# Mutational analysis of a nanobody against a Halomonas plasmid-related protein

Target, a plasmid-related protein from Halomonas: MKDTKLSLEESLLNKYGPLLTMPQLADLLHRSPDGLRIALQSRQPYTEEINKAKLKIGRRVYFRASQIAELLNSDRLCGDRG

Starting nanobody, numbered sequentially along the chain: QVQLVQSGGGLVQAGGSLRLSCAASVRISSIVTMGWYRQAPGKQRELVADIVGKSLIFYADSGKGRFTISRDNAKNTVYLQMNRLKPEDTAVYYCHAYDPLDPERSAWGQGTQVTVSS

In silico complex, binder last:
Amino acid sequence: MKDTKLSLEESLLNKYGPLLTMPQLADLLHRSPDGLRIALQSRQPYTEEINKAKLKIGRRVYFRASQIAELLNSDRLCGDRG
Amino acid sequence: QVQLVQSGGGLVQAGGSLRLSCAASVRISSIVTMGWYRQAPGKQRELVADIVGKSLIFYADSGKGRFTISRDNAKNTVYLQMNRLKPEDTAVYYCHAYDPLDPERSAWGQGTQVTVSS
Repeated sequence: MKDTKLSLEESLLNKYGPLLTMPQLADLLHRSPDGLRIALQSRQPYTEEINKAKLKIGRRVYFRASQIAELLNSDRLCGDRG
Repeated sequence: QVQLVQSGGGLVQAGGSLRLSCAASVRISSIVTMGWYRQAPGKQRELVADIVGKSLIFYADSGKGRFTISRDNAKNTVYLQMNRLKPEDTAVYYCHAYDPLDPERSAWGQGTQVTVSS
């Protein structure tokens, strides 16, 4: 039973795990991985918030699912800090 | 099954503005990507803009700088403000909801005609 009452964090953990790869984040956001990578290079408030969830392990880039869930639930995502 | 109800299209002269609305019949999680696509006669449906959450936004080049997407998650509604409309913007506009956690619950709206006369 998956519905809007499960926490977003629990839903992301079930689908992707605790760390999202760039392709997984792109899937979540309905974008190509290259398109997302390019967008995240911009210095916009929303990209800065997403990049705060970024974690490098060796050469690989990941995004913390808990922080992505928090950002997606926020009314302030991308607009509050610009 | 999610149903998307569109409104706000119509006929407008070049340089004018229109606001499109798309309301979901049920509550839509903020993880769902809401987007606007358009299809002109003889062309394939193309992305115009989409939004995840309240403000994570991408615009296609065709409307960049003229179109603004926004979303009211409490009302399960997404909007497309279209300014400085051109005859080339004439198309049927479709709202789309993509649920990455359950792609089978993704849905298209019925479409609304936007006609821009020169």

All structures and effects described here come from computational prediction, and none is measured.

## 1. R27→F/S55→G

The binder's R27, in CDR1, has no stable contact, while S55, in CDR2, hydrogen-bonds to the backbone of target L77 and C78. R27→F/S55→G is predicted to leave binding essentially unchanged, and the starting design remains the baseline. The pose shifts, F27 finds no lasting partner, and G55 only grazes L77 and C78, so the serine's bonds seem dispensable here.

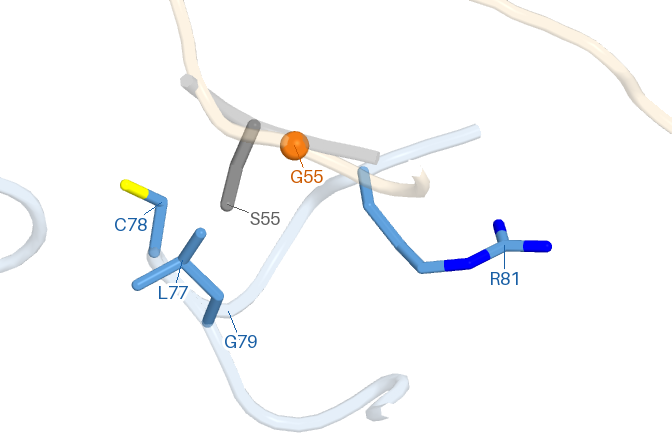
S55→G near target L77 and C78, with the old side chain gray, the new one orange and target residues blue. The close-ups each come from a single predicted structure, whose polar contacts are dashed; the text counts only contacts that most of the models share.

## 2. F58→Y

F58, in CDR2, lies against target R31 and A39. Adding a hydroxyl through F58→Y makes little predicted difference to binding, and the baseline stands. The mutant cannot be placed reliably, leaving the tyrosine's contacts unknown.

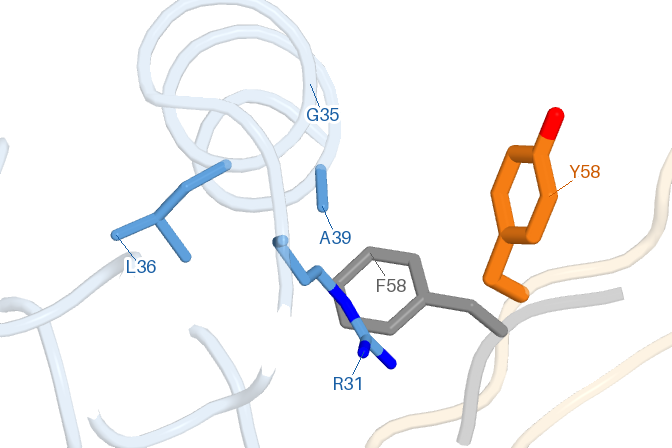
F58→Y beside target R31, G35, L36 and A39.

## 3. L101→F/E104→D

Both mutations fall in CDR3, where L101 touches target S11 and K15 and E104 has no regular partner. L101→F/E104→D is predicted to improve binding greatly and becomes the baseline.

In a shifted pose, F101 also reaches target L8, L12 and L28, while D104 stays unengaged. The larger ring plausibly covers more of this hydrophobic helical surface, although the pair does not isolate its effect. Binder L56 trades target L29 for L71, F58 gains Y46, and S55 loses its bond to L77.

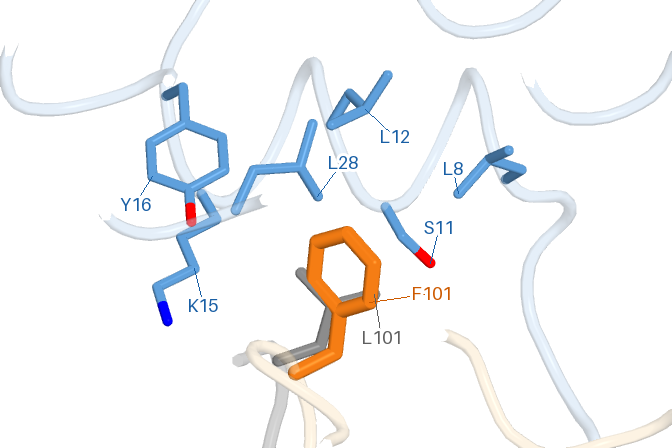
L101→F among target L8, S11, L12, K15, Y16 and L28.

## 4. R27→K/F58→Y

Binder R27 still lacks a stable partner, and F58 now rests on target Y46. R27→K/F58→Y is predicted to boost binding, so both mutations are carried forward.

K27 remains unengaged, whereas Y58 meets target A39, Q44 and Y46. The backbone of binder Y59 gains a hydrogen bond to Q44, and F101 adds Y16. Tyrosine may suit this partly polar surface in the shifted pose, but its share cannot be separated from the lysine's.

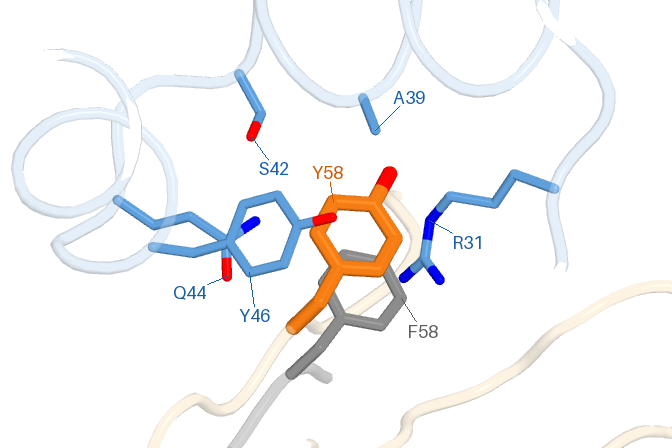
F58→Y near target A39, Q44 and Y46.

## 5. V52→A

V52, in CDR2, sits against target L29 and L72. Trimming it with V52→A is predicted to improve binding, and this mutant becomes the baseline. A52 only brushes those leucines, so the contacts do not explain the gain. A smaller side chain may let the loop settle more comfortably.

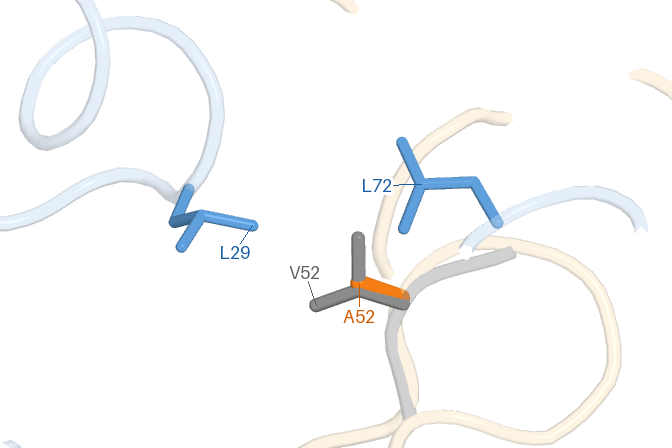
V52→A facing target L29 and L72.

## 6. S30→H/Y98→P

S30, in CDR1, grazes target K5. Y98, in CDR3, hydrogen-bonds to the side chain and backbone of target D27 and leans on target H30. S30→H/Y98→P is predicted to impair binding severely and is discarded.

The new histidine has no lasting partner, and P98 retains only target H30. As the pose moves, binder T33 engages L29 and H30, but L56 loses L71 and L72, and Y58 loses A39. Proline's inability to bond to D27 is a likely contributor.

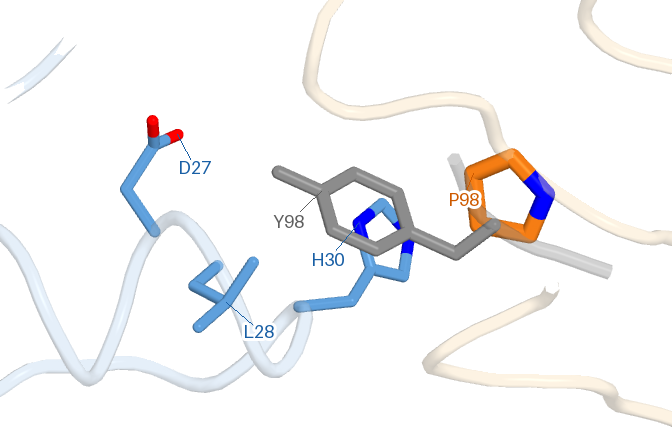
Y98→P beside target D27, L28 and H30.

## 7. Y98→L

Y98→L alone replaces the binder residue that engages target D27 and H30. The mutation is predicted to diminish binding sharply, and tyrosine stays. No dependable pose emerges, but leucine, like proline, lacks both the aromatic ring and the hydroxyl, suggesting that this site needs more than hydrophobic bulk.

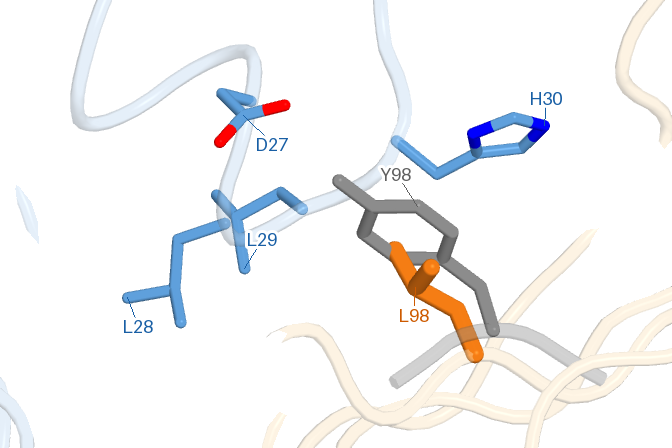
Y98→L near target D27, L28, L29 and H30.

## 8. D50→S

D50, in CDR2, forms a salt bridge with target R31. D50→S is predicted to impair binding greatly and is rejected. S50 holds no consistent contact, binder Y58 trades Q44 for R31, and L56 picks up L29. A short, neutral side chain probably leaves the arginine's charge uncompensated.

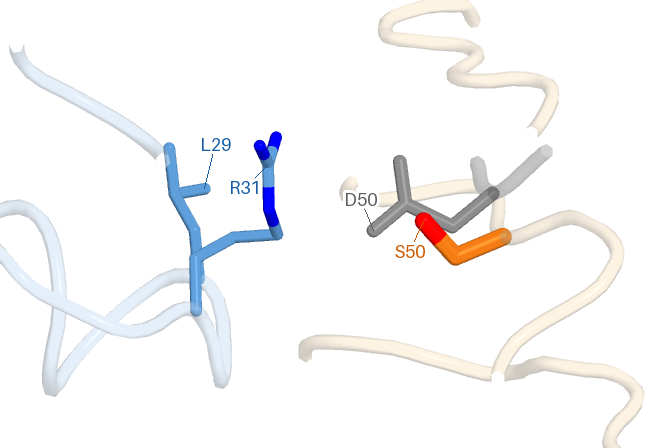
D50→S near target L29 and R31.

## 9. Y59→I

Y59, in CDR2, hydrogen-bonds to target Q44 through its backbone. Y59→I is predicted to diminish binding, so the baseline is retained. I59 keeps that bond, and the contacts leave the loss unexplained. The β-branched isoleucine may support the local structure less well.

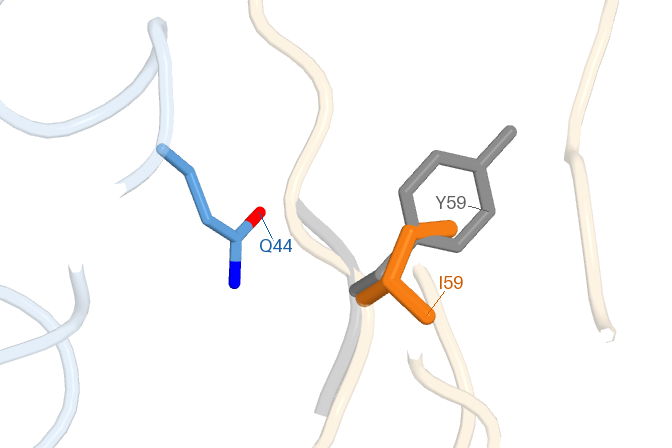
Y59→I beside target Q44.

## 10. S55→G/Y59→I

Binder S55 now hydrogen-bonds to the backbone of target S74, and Y59 bonds to Q44. Together, S55→G/Y59→I are predicted to impair binding severely, and neither is kept.

G55 merely skims target Y46, and I59 loses Q44. The penalty exceeds that of Y59→I alone, suggesting that glycine, tolerated in mutant 1, is costly in this background, perhaps by loosening CDR2.

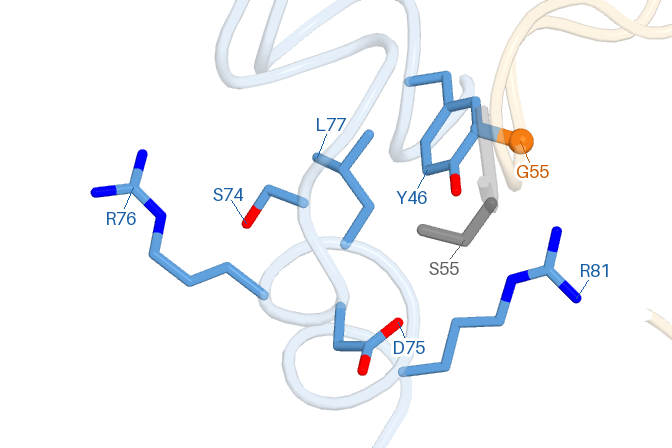
S55→G near target Y46, S74, D75 and L77.

## 11. L56→E/P100→Q

L56, in CDR2, nestles among target Y46, I50, L71 and L72. P100, in CDR3, rests on L28 and bonds through its backbone to K15. L56→E/P100→Q is predicted to diminish binding and is set aside.

The nanobody adopts a different pose, with E56 at target L55 and R64, and Q100 at target L19 and Y62. Polar side chains probably fit the original hydrophobic sites poorly, though either mutation could drive the move.

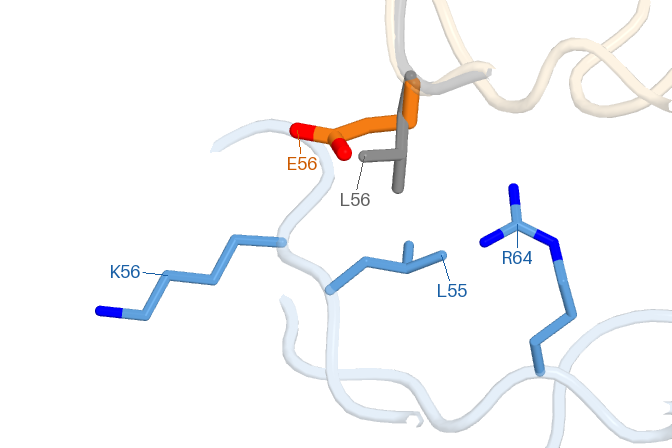
L56→E near target L55, K56 and R64, with the old binder laid onto the new pose.

## 12. F101→L

Binder F101 spans target L8, S11, L12, K15, Y16 and L28. Restoring leucine with F101→L is predicted to impair binding greatly, so phenylalanine remains. L101 reaches only K15. This isolated reversion supports the ring as the main source of the gain in mutant 3.

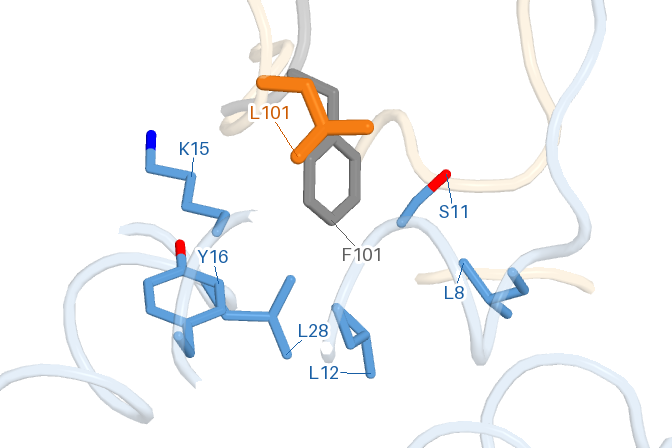
F101→L among target L8, S11, L12, K15, Y16 and L28.

## 13. Y58→Q

Binder Y58 lies across target A39, Q44 and Y46. Y58→Q is predicted to diminish binding and is not adopted.

Q58 contacts R31 instead, and the pose shifts. Binder V32 and T33 engage target L29, and T33 also H30, while K54 loses L72 and N73, and S55 loses S74. Polarity without a ring seems insufficient to hold CDR2 in place.

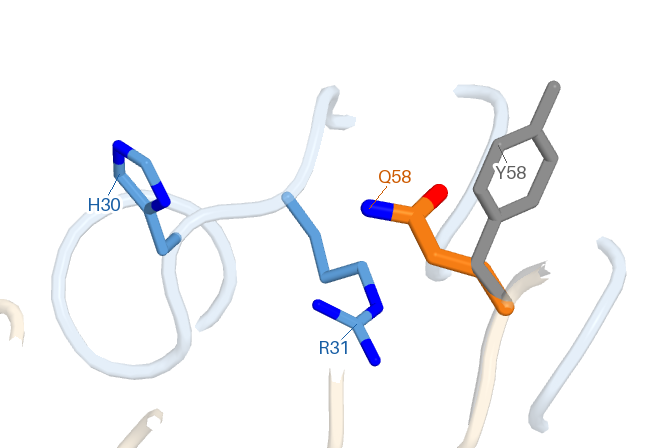
Y58→Q near target H30 and R31, with the old binder laid onto the new pose.

## 14. D50→E

D50→E lengthens the binder's salt-bridge partner for target R31 by one methylene. This mutant is predicted to impair binding severely, and aspartate is retained. The bridge survives and binder Y58 gains contact with R31, so no lost interaction accounts for the result. Taken with D50→S, it suggests that both charge and length matter.

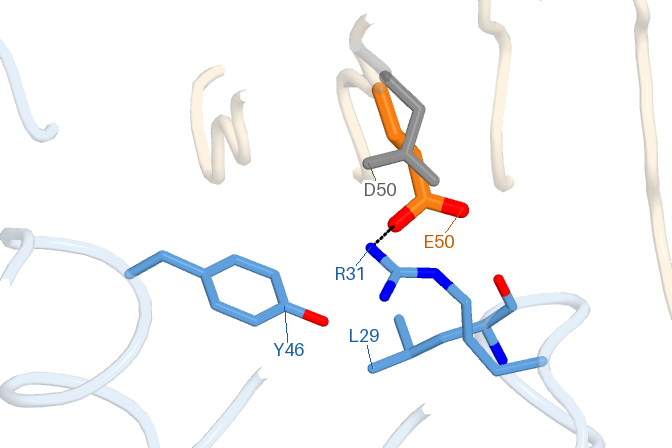
D50→E near target L29, R31 and Y46.

## 15. S55→Y/L56→W

S55→Y/L56→W enlarges the binder residues that bond to target S74 and lie among Y46, I50, L71 and L72, respectively. The pair is predicted to diminish binding sharply and is dropped.

In a displaced pose, Y55 lies against L71 and forms a backbone-to-backbone bond with it. W56 keeps I50 but otherwise meets L29, R31, L36 and A39. The rings may together be too bulky for the loop's former position.

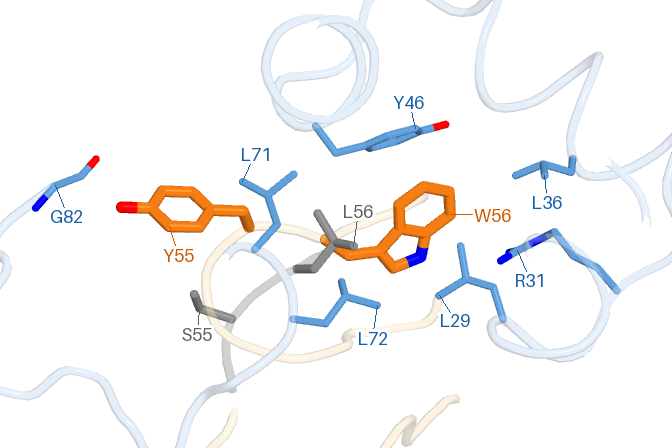
S55→Y/L56→W near target L29, R31, L36, Y46, L71 and L72.

## 16. Y59→I/P100→G

Binder Y59 and P100 use their backbones to bond to target Q44 and K15, respectively, and P100 also touches L28. Y59→I/P100→G is predicted to impair binding greatly, leaving the baseline in place. The pose is too uncertain to assign contacts. Since Y59→I alone costs less, glycine probably adds harm, perhaps by making CDR3 more flexible.

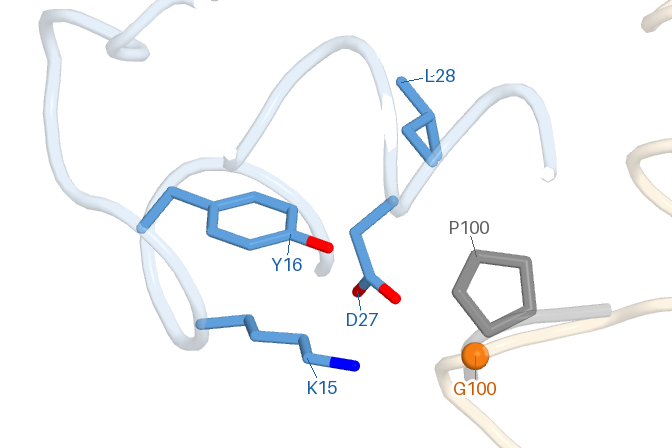
P100→G near target K15, Y16, D27 and L28.

## 17. G53→D/F101→Y

G53, in CDR2, lightly touches target L72, while F101 covers the patch around L8, L12 and L28. G53→D/F101→Y is predicted to diminish binding severely and is discarded. No trustworthy placement is obtained. Each mutation brings a polar group toward leucines, and either could be responsible.

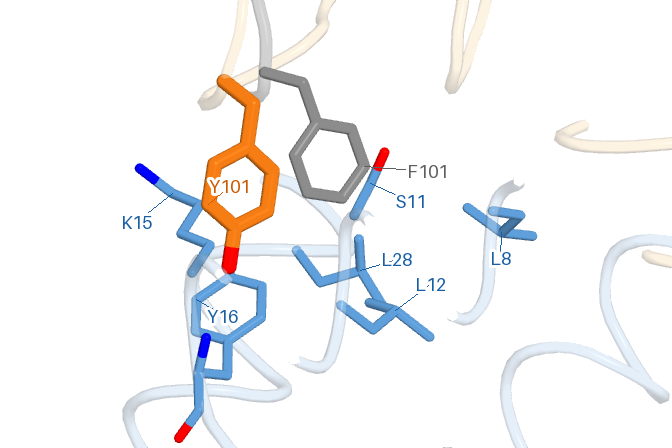
F101→Y among target L8, L12, Y16 and L28, with the mutant laid onto the earlier design's pose.

## 18. S55→V/P100→A

Binder S55 bonds to target S74, and P100 engages K15 and L28. S55→V/P100→A is predicted to impair binding sharply and is not kept.

A100 preserves proline's contacts, while V55 touches L71 and D75 without the S74 bond. Binder K54 loses L72 and N73, and L56 loses L71. New contacts from binder I31, Y58 and K64 to target L8, R31 and Q44, respectively, apparently fail to compensate. The losses point toward valine, although a less rigid CDR3 may contribute.

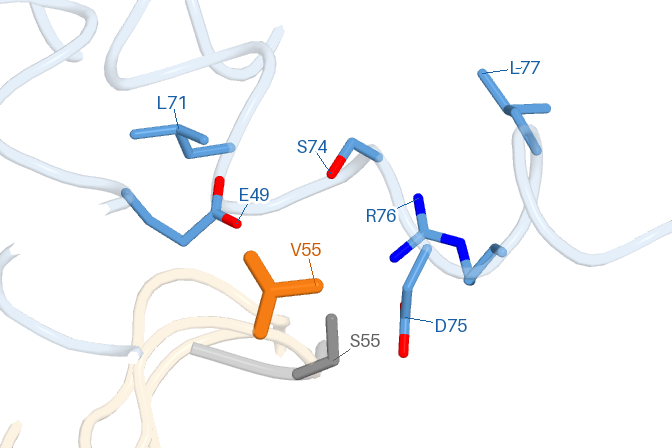
S55→V near target L71, S74 and D75.

## 19. S55→G/Y58→F

S55→G/Y58→F removes the hydroxyls from binder S55, which bonds to target S74, and Y58, which contacts A39, Q44 and Y46. The mutant is predicted to diminish binding greatly, and the baseline holds.

The pose shifts, with G55 unengaged and F58 only skimming R31. Binder K54 and L56 lose L72, and Y59 loses Q44. One or both hydroxyls may help position CDR2 as a whole.

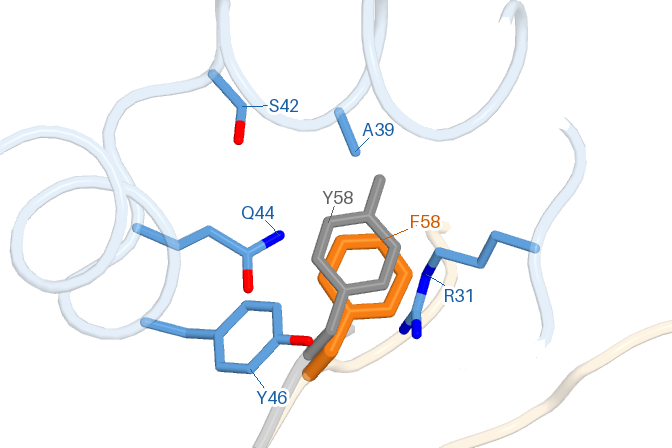
Y58→F near target R31, A39, Q44 and Y46.

## What the target favors in a binder

The best design is mutant 5, which carries R27→K/V52→A/F58→Y/L101→F/E104→D and is predicted to bind far better than the starting nanobody, with a confidently modelled interface.

Final sequence: QVQLVQSGGGLVQAGGSLRLSCAASVKISSIVTMGWYRQAPGKQRELVADIAGKSLIYYADSGKGRFTISRDNAKNTVYLQMNRLKPEDTAVYYCHAYDPFDPDRSAWGQGTQVTVSS

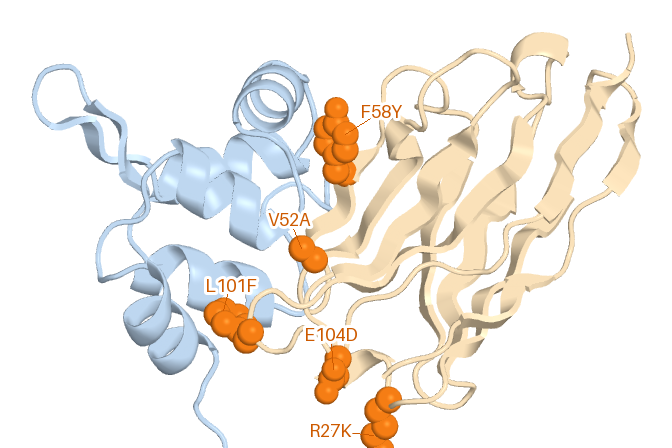
The final complex, with the target pale blue, the binder pale orange and side chains that differ from the start as orange spheres.

In CDR3, the predictions favor phenylalanine at 101 over the target's hydrophobic patch of L8, L12, Y16 and L28, and tyrosine at 98 to bond to target D27 and rest on H30. Leucine serves poorly at either position. Proline at 100 appears worth keeping, though it is never changed alone.

In CDR2, they favor aspartate at 50 opposite target R31, a small alanine at 52, and tyrosine at both 58 and 59 near target Q44. Paired mutations give weaker support for serine at 55, bonding to target S74, and leucine at 56, among Y46, I50, L71 and L72. Binder K54, with its salt bridge to target D75, is untested, as are H96 against target H30 and K64 at the backbone of R43.

The predictions argue against neutralizing or lengthening D50, removing the rings at 58, 59, 98 or 101, crowding 55 and 56, and probably bringing polar groups against the target's leucines. They favor close fit over simply adding contacts, since a smaller side chain helps at 52 while an intact salt bridge is not enough at 50.